# Designing a minibinder against a heavy metal-associated domain

The target is a heavy metal-associated domain protein from Eubacteriales.

Target sequence: MEKTMKIEGMMCGHCEATVKKTLEAIDGVSAAKVSHEEDKAIVMLSKEVSDKTLKNAVEEKDYKVLEIQ

Starting binder sequence: SARRDLRLAMRITFDYLRERGLASEEQLEEIYRGIMRNPSFQRLMVWRYRRAVRAGSREALEEMAERLGEDLLAYLQ

Here is the predicted structure of the unmutated complex.
Amino acid sequence: MEKTMKIEGMMCGHCEATVKKTLEAIDGVSAAKVSHEEDKAIVMLSKEVSDKTLKNAVEEKDYKVLEIQ
Amino acid sequence: SARRDLRLAMRITFDYLRERGLASEEQLEEIYRGIMRNPSFQRLMVWRYRRAVRAGSREALEEMAERLGEDLLAYLQ
């Protein structure tokens, strides 16, 4: 199961690493592939994780989530 | 306005970096050019600024500057 998050404003690999680490710390997230060049993260889920949980985690680190699909 | 908020966010962040000796004036100039070339990051700066203002404390603005500073210093590398 995958979800794609659009995330605003990542400038470099450091921003990617912060977002990746944050997402992978969530119970049910097996991996995240984050790209500042594409303004998105592909989130691989091992169980159901709500969009709200994903969004809140990323925005708590001060990166804005534009959408999740 | 978003333009005014961007200028305030930059001013607060650049003052933070300058006062702590974390960036030279030459580095701040490069950072400024990087910000001006990146509309997505400009929107993020405005969004972070508005969140800090809504929190209503000086500590929130300082934390904003620290976090923005980390991103901008990493951009230089």

Every structure and effect on binding here is a prediction model's presumably reasonable guess, not a measurement.

## The contact faces of helices 3 and 4

The first design mutates the binder with L44->K, R48->Y and Y75->R. In helix 3, L44 rests against the target's G9 and Y63, and R48 hydrogen-bonds to the backbone of target D62. In helix 4, Y75 lies against target M11.

This design is predicted to bind worse than the start, which remains the working design. The model cannot place it reliably, so its new contacts are unknown. Putting charges at two largely nonpolar contacts may be costly, but no single mutation can be blamed.

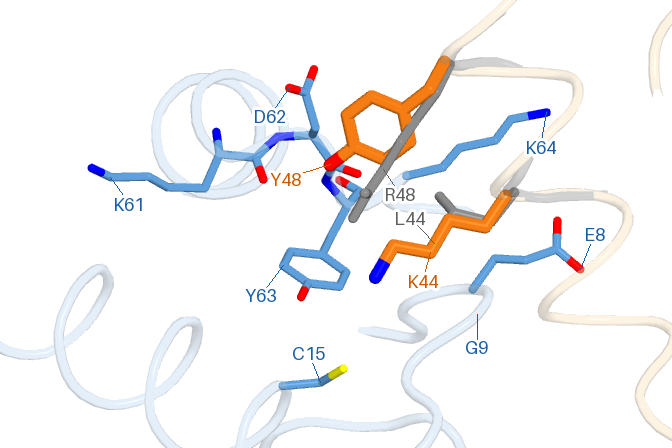
L44->K and R48->Y laid onto the earlier pose, with old side chains gray, new ones orange, and target residues, including G9, D62 and Y63, blue. The close-ups each come from a single predicted structure, whose polar contacts are dashed; only those that persist from model to model count as bonds in the text.

Next come R67->Y, E70->D and Y75->K, all in helix 4. R67 forms a salt bridge with target D62, E70 just grazes target H14, and Y75 covers target M11.

Predicted binding is far worse, and the binder finds no convincing position. Tyrosine cannot replace arginine's charge, and lysine offers methionine no aromatic face, so either loss could contribute.

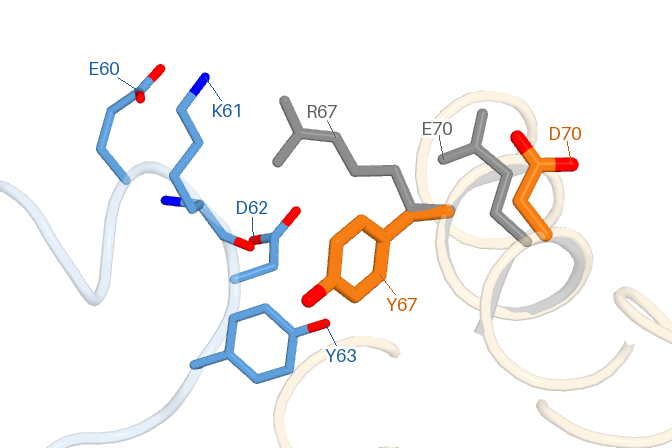
R67->Y and E70->D overlaid on the earlier pose, near target E60, K61, D62 and Y63.

Another design combines S40->H, D71->Y and Y75->W. S40 hydrogen-bonds to the backbone of target G9, D71 touches target C15 and hydrogen-bonds to target Y63, and Y75 meets target M11.

It is predicted to bind far worse, with no dependable arrangement of the complex. All three side chains grow, so crowding is a plausible cause, as is the loss of short polar contacts.

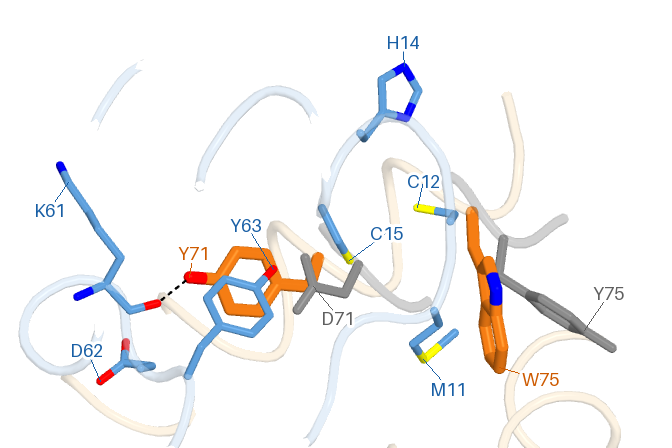
D71->Y and Y75->W with target residues including M11, H14, C15 and Y63.

The mutations G34->F, L44->H and A74->Y span three helices. G34 in helix 2 only brushes target M11, L44 sits against target G9 and Y63, and A74 touches target H14.

Again the design is expected to bind far worse, and its placement is uncertain. Glycine and alanine let a helix approach other surfaces closely, and rings may not fit in their place, though the histidine could also be responsible.

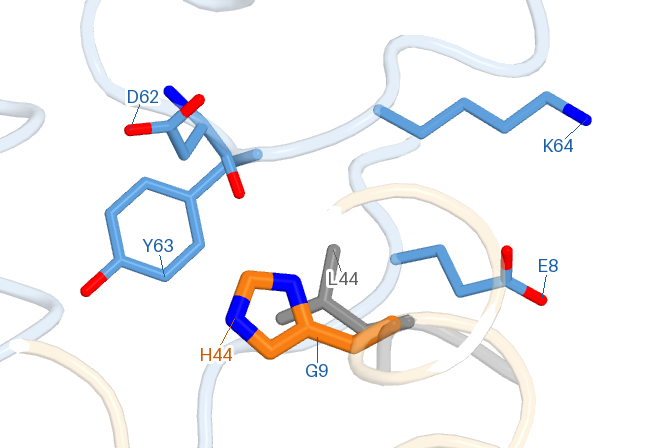
L44->H among target E8, G9, D62, Y63 and K64.

## Charges around the target's D62 and E8

The single mutation E63->R reverses a charge in binder helix 4, where E63 makes no lasting contact with the target.

The design is predicted to bind better and becomes the working design. R63 has no consistent partner either, so direct contacts do not explain the gain. With the target's acidic E60 and D62 in the vicinity, a more favorable overall charge is a reasonable inference, since electrostatic attraction does not require side chains to touch.

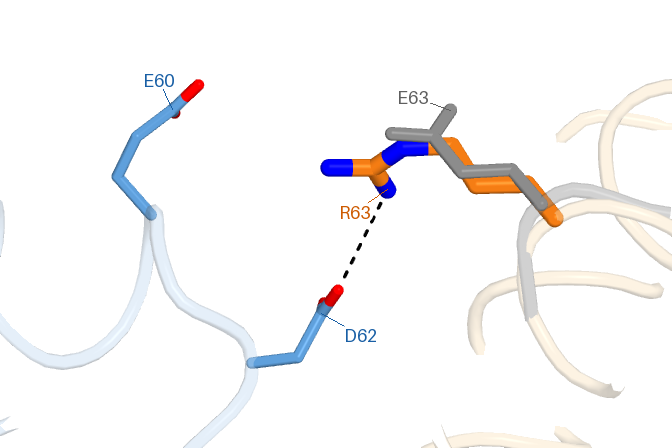
E63->R with target E60 and D62.

On this background come S40->H, R48->Y and R67->N. Binder S40 now hydrogen-bonds to target E8 as well as the G9 backbone. R48 bonds to the backbone of target D62, while R67 pairs with its carboxylate.

The model has this design binding far worse and cannot settle on a pose. Removing two arginines from around one aspartate probably hurts, although S40->H is a suspect too.

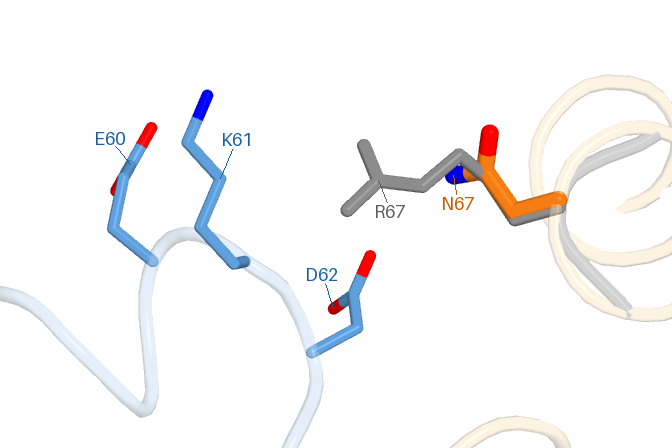
R67->N superimposed on the earlier pose beside target E60, K61 and D62.

The next design carries R43->W, W47->E and Y75->F. R43 forms a salt bridge with target E8, W47 spreads across target E59, D62, Y63 and K64, and Y75 leans on target M11.

It is predicted to bind far worse, and no trustworthy complex emerges. W47->E looks especially unfavorable, since it trades a broad ring for a negative charge beside acidic target residues, but this combination does not isolate it.

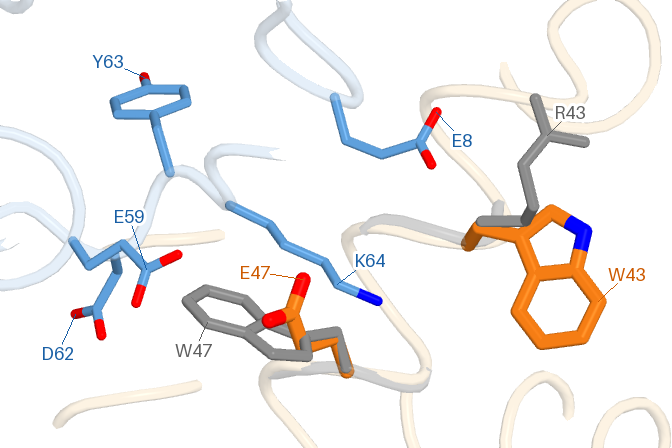
W47->E and R43->W laid onto the earlier pose, with target E8, E59, D62, Y63 and K64.

## Helix 1 and the edges of the helix 3 contact

M10->L changes a residue in binder helix 1 that has no regular contact with the target.

Predicted binding is about the same, and the mutation is not kept. Leucine also stays clear of the target, as might be expected of a conservative exchange outside the interface.

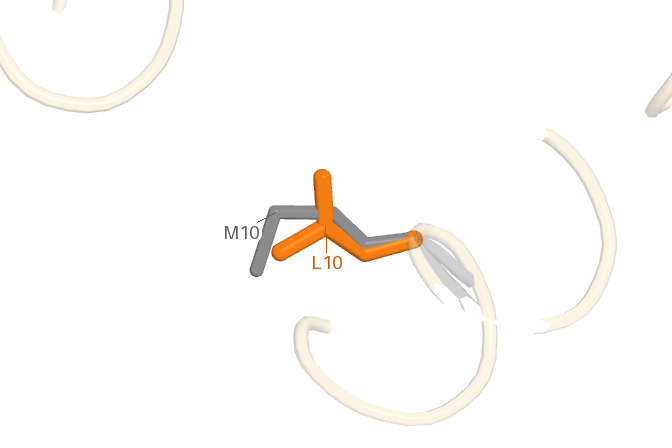
The binder's M10->L, with no target residue close enough to draw.

R51->L replaces a helix 3 arginine that hydrogen-bonds to the backbone of target E59 and forms a salt bridge with target D62.

This design is predicted to bind worse. L51 does not engage the target, and elsewhere S40 loses its bond to target E8 and W47 its contact with target E59. A long, positive side chain seems to help hold this part of the helix against the acidic surface.

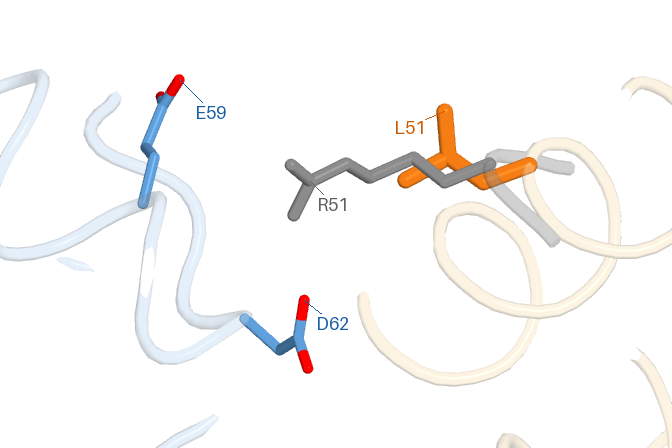
R51->L beside target E59 and D62.

A2->P alters the beginning of binder helix 1, where alanine has no stable partner on the target.

The prediction is essentially unchanged, so the working design keeps A2. Proline adds no contact. It is probably tolerated because the first turn of a helix does not need the backbone NH that proline lacks.

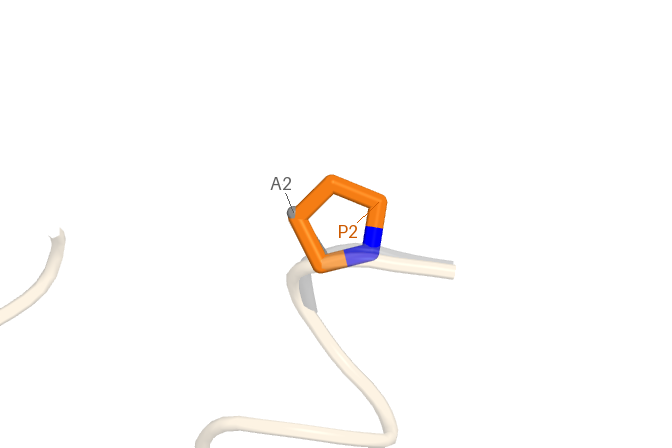
A2->P, with no target residue within drawing range.

With R43->Y, the binder exchanges an arginine that both lies along target E8 and pairs with its charge.

Binding is predicted to be worse. Y43 still touches E8 but forms no salt bridge, while F41 loses contact with target G9 and Y75 with target M11. The rigid ring may be a poor polar partner here and may shift the binder enough to loosen other contacts.

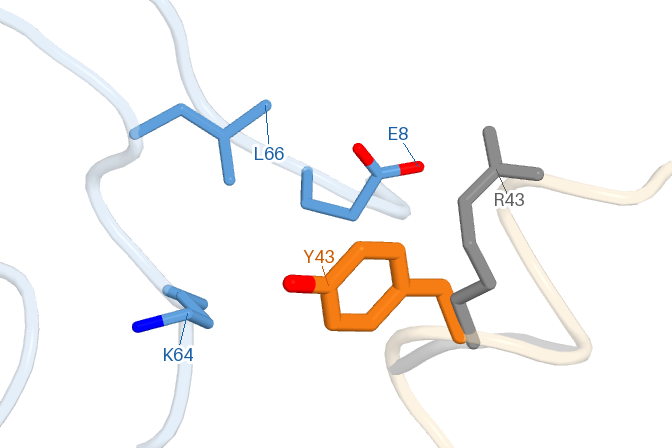
R43->Y with target E8, K64 and L66.

R51->K returns to the arginine that reaches the target's E59 backbone and D62 side chain.

This design is predicted to bind about equally well, and R51 stays. Lysine keeps the salt bridge to D62 but gives up the backbone hydrogen bond. Set beside the leucine result, this suggests that positive charge is what matters most at position 51.

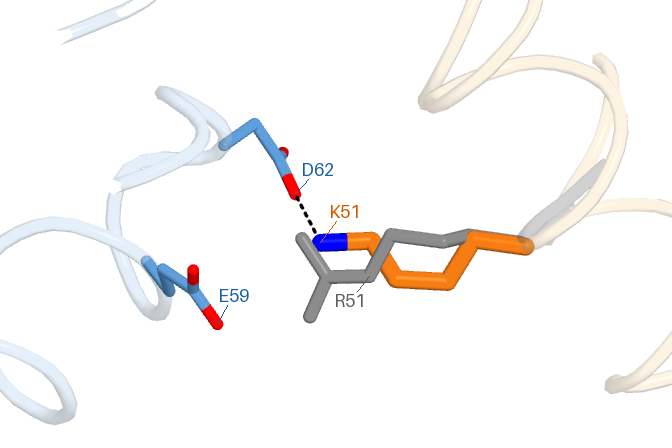
R51->K next to target E59 and D62.

## The target's loops at G9 and D62

F41->I changes a helix 3 residue whose ring rests on the target's G9 and M11.

The design is expected to bind worse. I41 keeps M11 but no longer reaches G9, and a new contact between binder D71 and target M11 does not make up the difference. Glycine leaves the loop's backbone exposed, and a flat ring probably covers it better than a shorter, branched side chain.

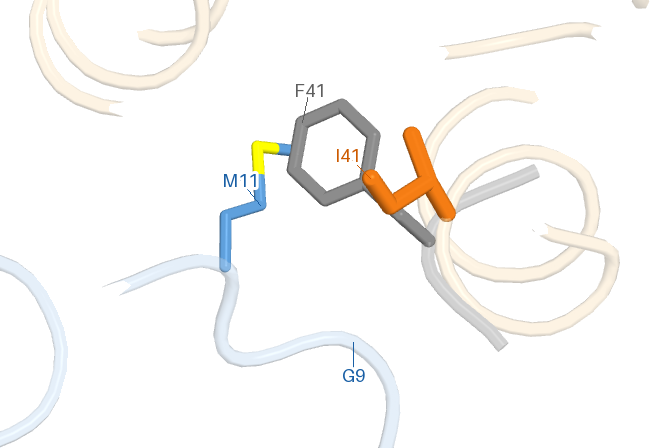
F41->I against target G9 and M11.

R67->L acts on the helix 4 arginine that forms a salt bridge with target D62.

It too is predicted to bind worse. Leucine only skims D62 and cannot pair with its charge. Because this mutation stands alone, it supports a role for R67 that the earlier combinations could only suggest.

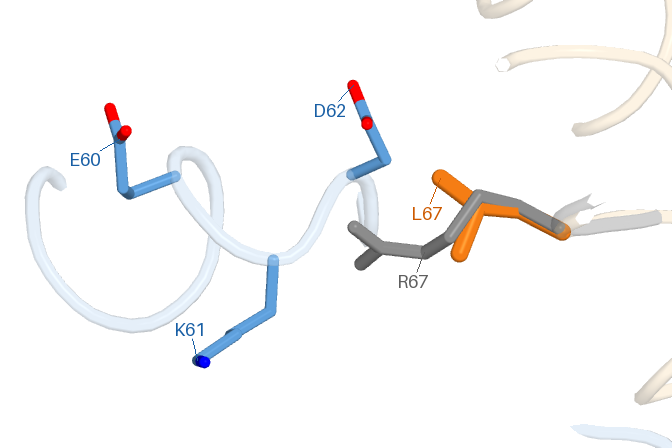
R67->L near target E60, K61 and D62.

L44->N puts a small amide in place of the leucine lying against target G9 and Y63.

The design is predicted to bind better, and N44 joins R63 in the working design. Asparagine hydrogen-bonds to the backbones of target E8 and D62 and fits against E8 and G9. Binder R48 gains a salt bridge to D62, although S40 loses its bond to target E8 and D71 its contact with target C15.

A site occupied by leucine need not prefer a hydrophobic residue. Here an amide of similar size apparently does more by bridging two stretches of target backbone, a geometry that the lysine and histidine tried earlier may not match.

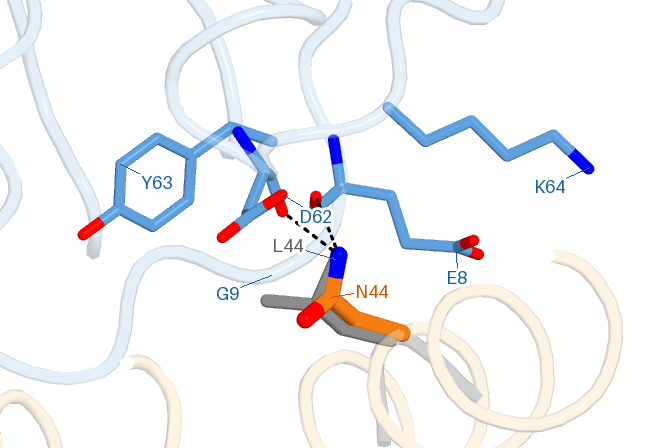
L44->N amid target E8, G9, D62, Y63 and K64.

## Helix 1 and the rim of the interface

E19->A removes a negative charge from binder helix 1, at a position with no persistent target contact.

Predicted binding hardly moves, and the mutation is left behind. Alanine makes no contact either. The comparison with E63->R suggests that removing an acid is not enough in itself, and that location may matter.

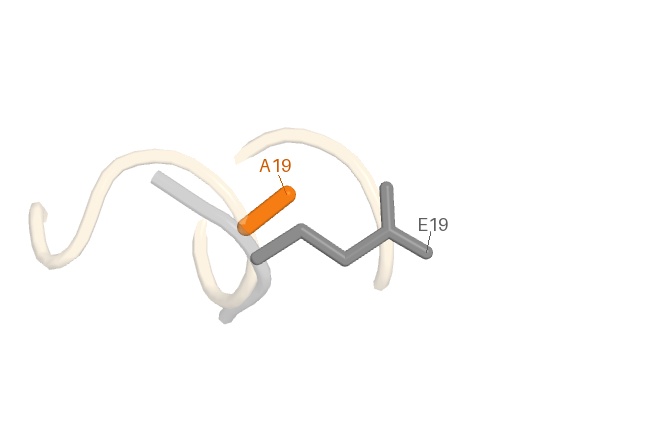
E19->A, with no target residue near enough to show.

A2->P now reappears together with R43->N and E66->R. Of the old binder residues, only R43 consistently meets the target, through close contact and a salt bridge with E8.

This design is predicted to bind better, and all three mutations enter the working design. N43 stays against target E8 and hydrogen-bonds to it, while P2 and R66 find no regular partner. Binder R63 gains a salt bridge to target D62 as R48 loses its own, and D71 regains target C15.

Since A2->P alone made little difference, the other two are the likelier contributors. N43 preserves a polar link that tyrosine did not, and R66 makes helix 4 more positive, but their effects cannot be separated.

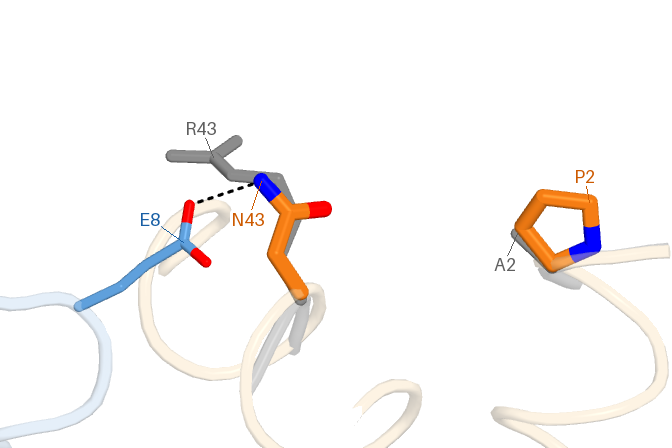
R43->N and A2->P, shown with target E8.

## The polar network on the target's D62

N44->Y, R48->L and R51->K are made together in helix 3. N44 bridges the backbones of target E8 and D62, R48 bonds to the D62 backbone, and R51 links the target's E59 backbone and D62 carboxylate.

The result is predicted to bind far worse, with no reliable placement. R51->K was tolerated alone in an earlier working design, so suspicion falls on the others. Tyrosine may be too large for the asparagine's niche, and leucine's side chain cannot form hydrogen bonds.

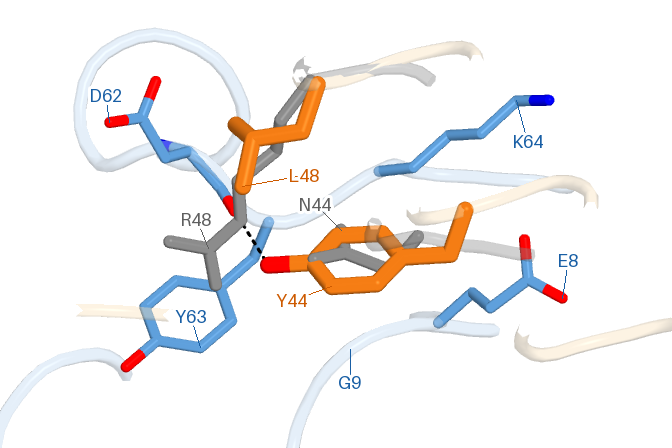
N44->Y and R48->L with target E8, G9, D62, Y63 and K64.

R67->Y is now made by itself. In the working design, R67 hydrogen-bonds to the backbone of target K61 and forms a salt bridge with target D62.

Predicted binding is far worse. Tyrosine makes only glancing contact with D62. Binder R63 also loses its salt bridge to that residue, N44 its close fit against target E8, and D71 its contact with target C15. Along with the leucine result, this suggests that R67 both supplies charge and helps seat neighboring residues.

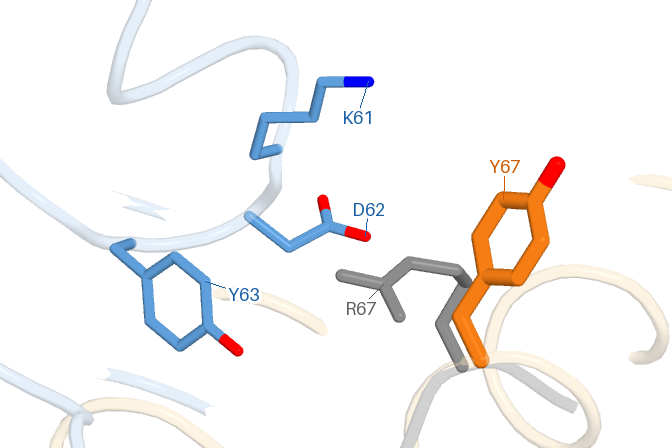
R67->Y beside target K61, D62 and Y63.

## The whole interface

The best design overall carries A2->P, R43->N, L44->N, E63->R and E66->R. It is predicted to bind far better than the start, and its interface is modelled with confidence.

Final binder sequence: SPRRDLRLAMRITFDYLRERGLASEEQLEEIYRGIMRNPSFQNNMVWRYRRAVRAGSREALERMARRLGEDLLAYLQ

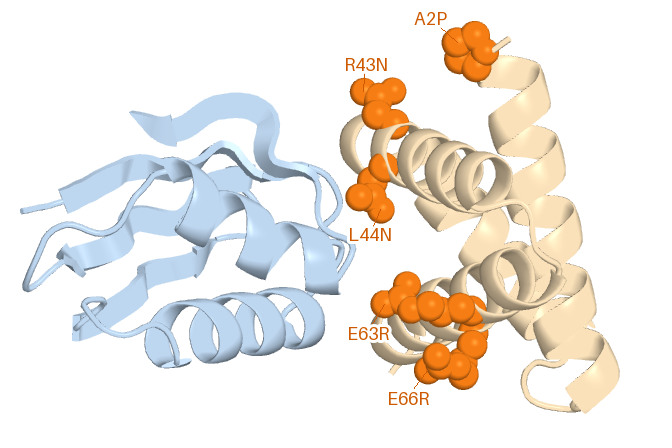
The final complex, with the target pale blue, the binder pale orange, and side chains that differ from the start as orange spheres.

The predictions favor a binder whose helices 3 and 4 surround the target's D62 with positive side chains. Binder R51, R63 and R67 form salt bridges to it, and R48 holds its backbone. Lysine serves about as well at position 51, while arginine is the best residue tried at 67.

Near the target's E8 and G9, the predictions favor compact hydrogen-bonding residues, most clearly asparagine at binder position 44. Asparagine also fits at 43, and S40 bonds to target D39 and the G9 backbone. Position 41 does better with phenylalanine than with isoleucine.

The remaining contacts were never tested singly. Binder W47 spans target E59, D62, Y63 and K64, L72 and Y75 cover target M11, D71 meets target C15 and Y63, and A74 touches target H14. Every combination that altered W47, D71, A74 or Y75 is predicted to bind worse, so keeping them is the cautious choice. The clearest things to avoid are leucine at 51 or 67 and tyrosine at 43 or 67, along with replacing several contact residues at once.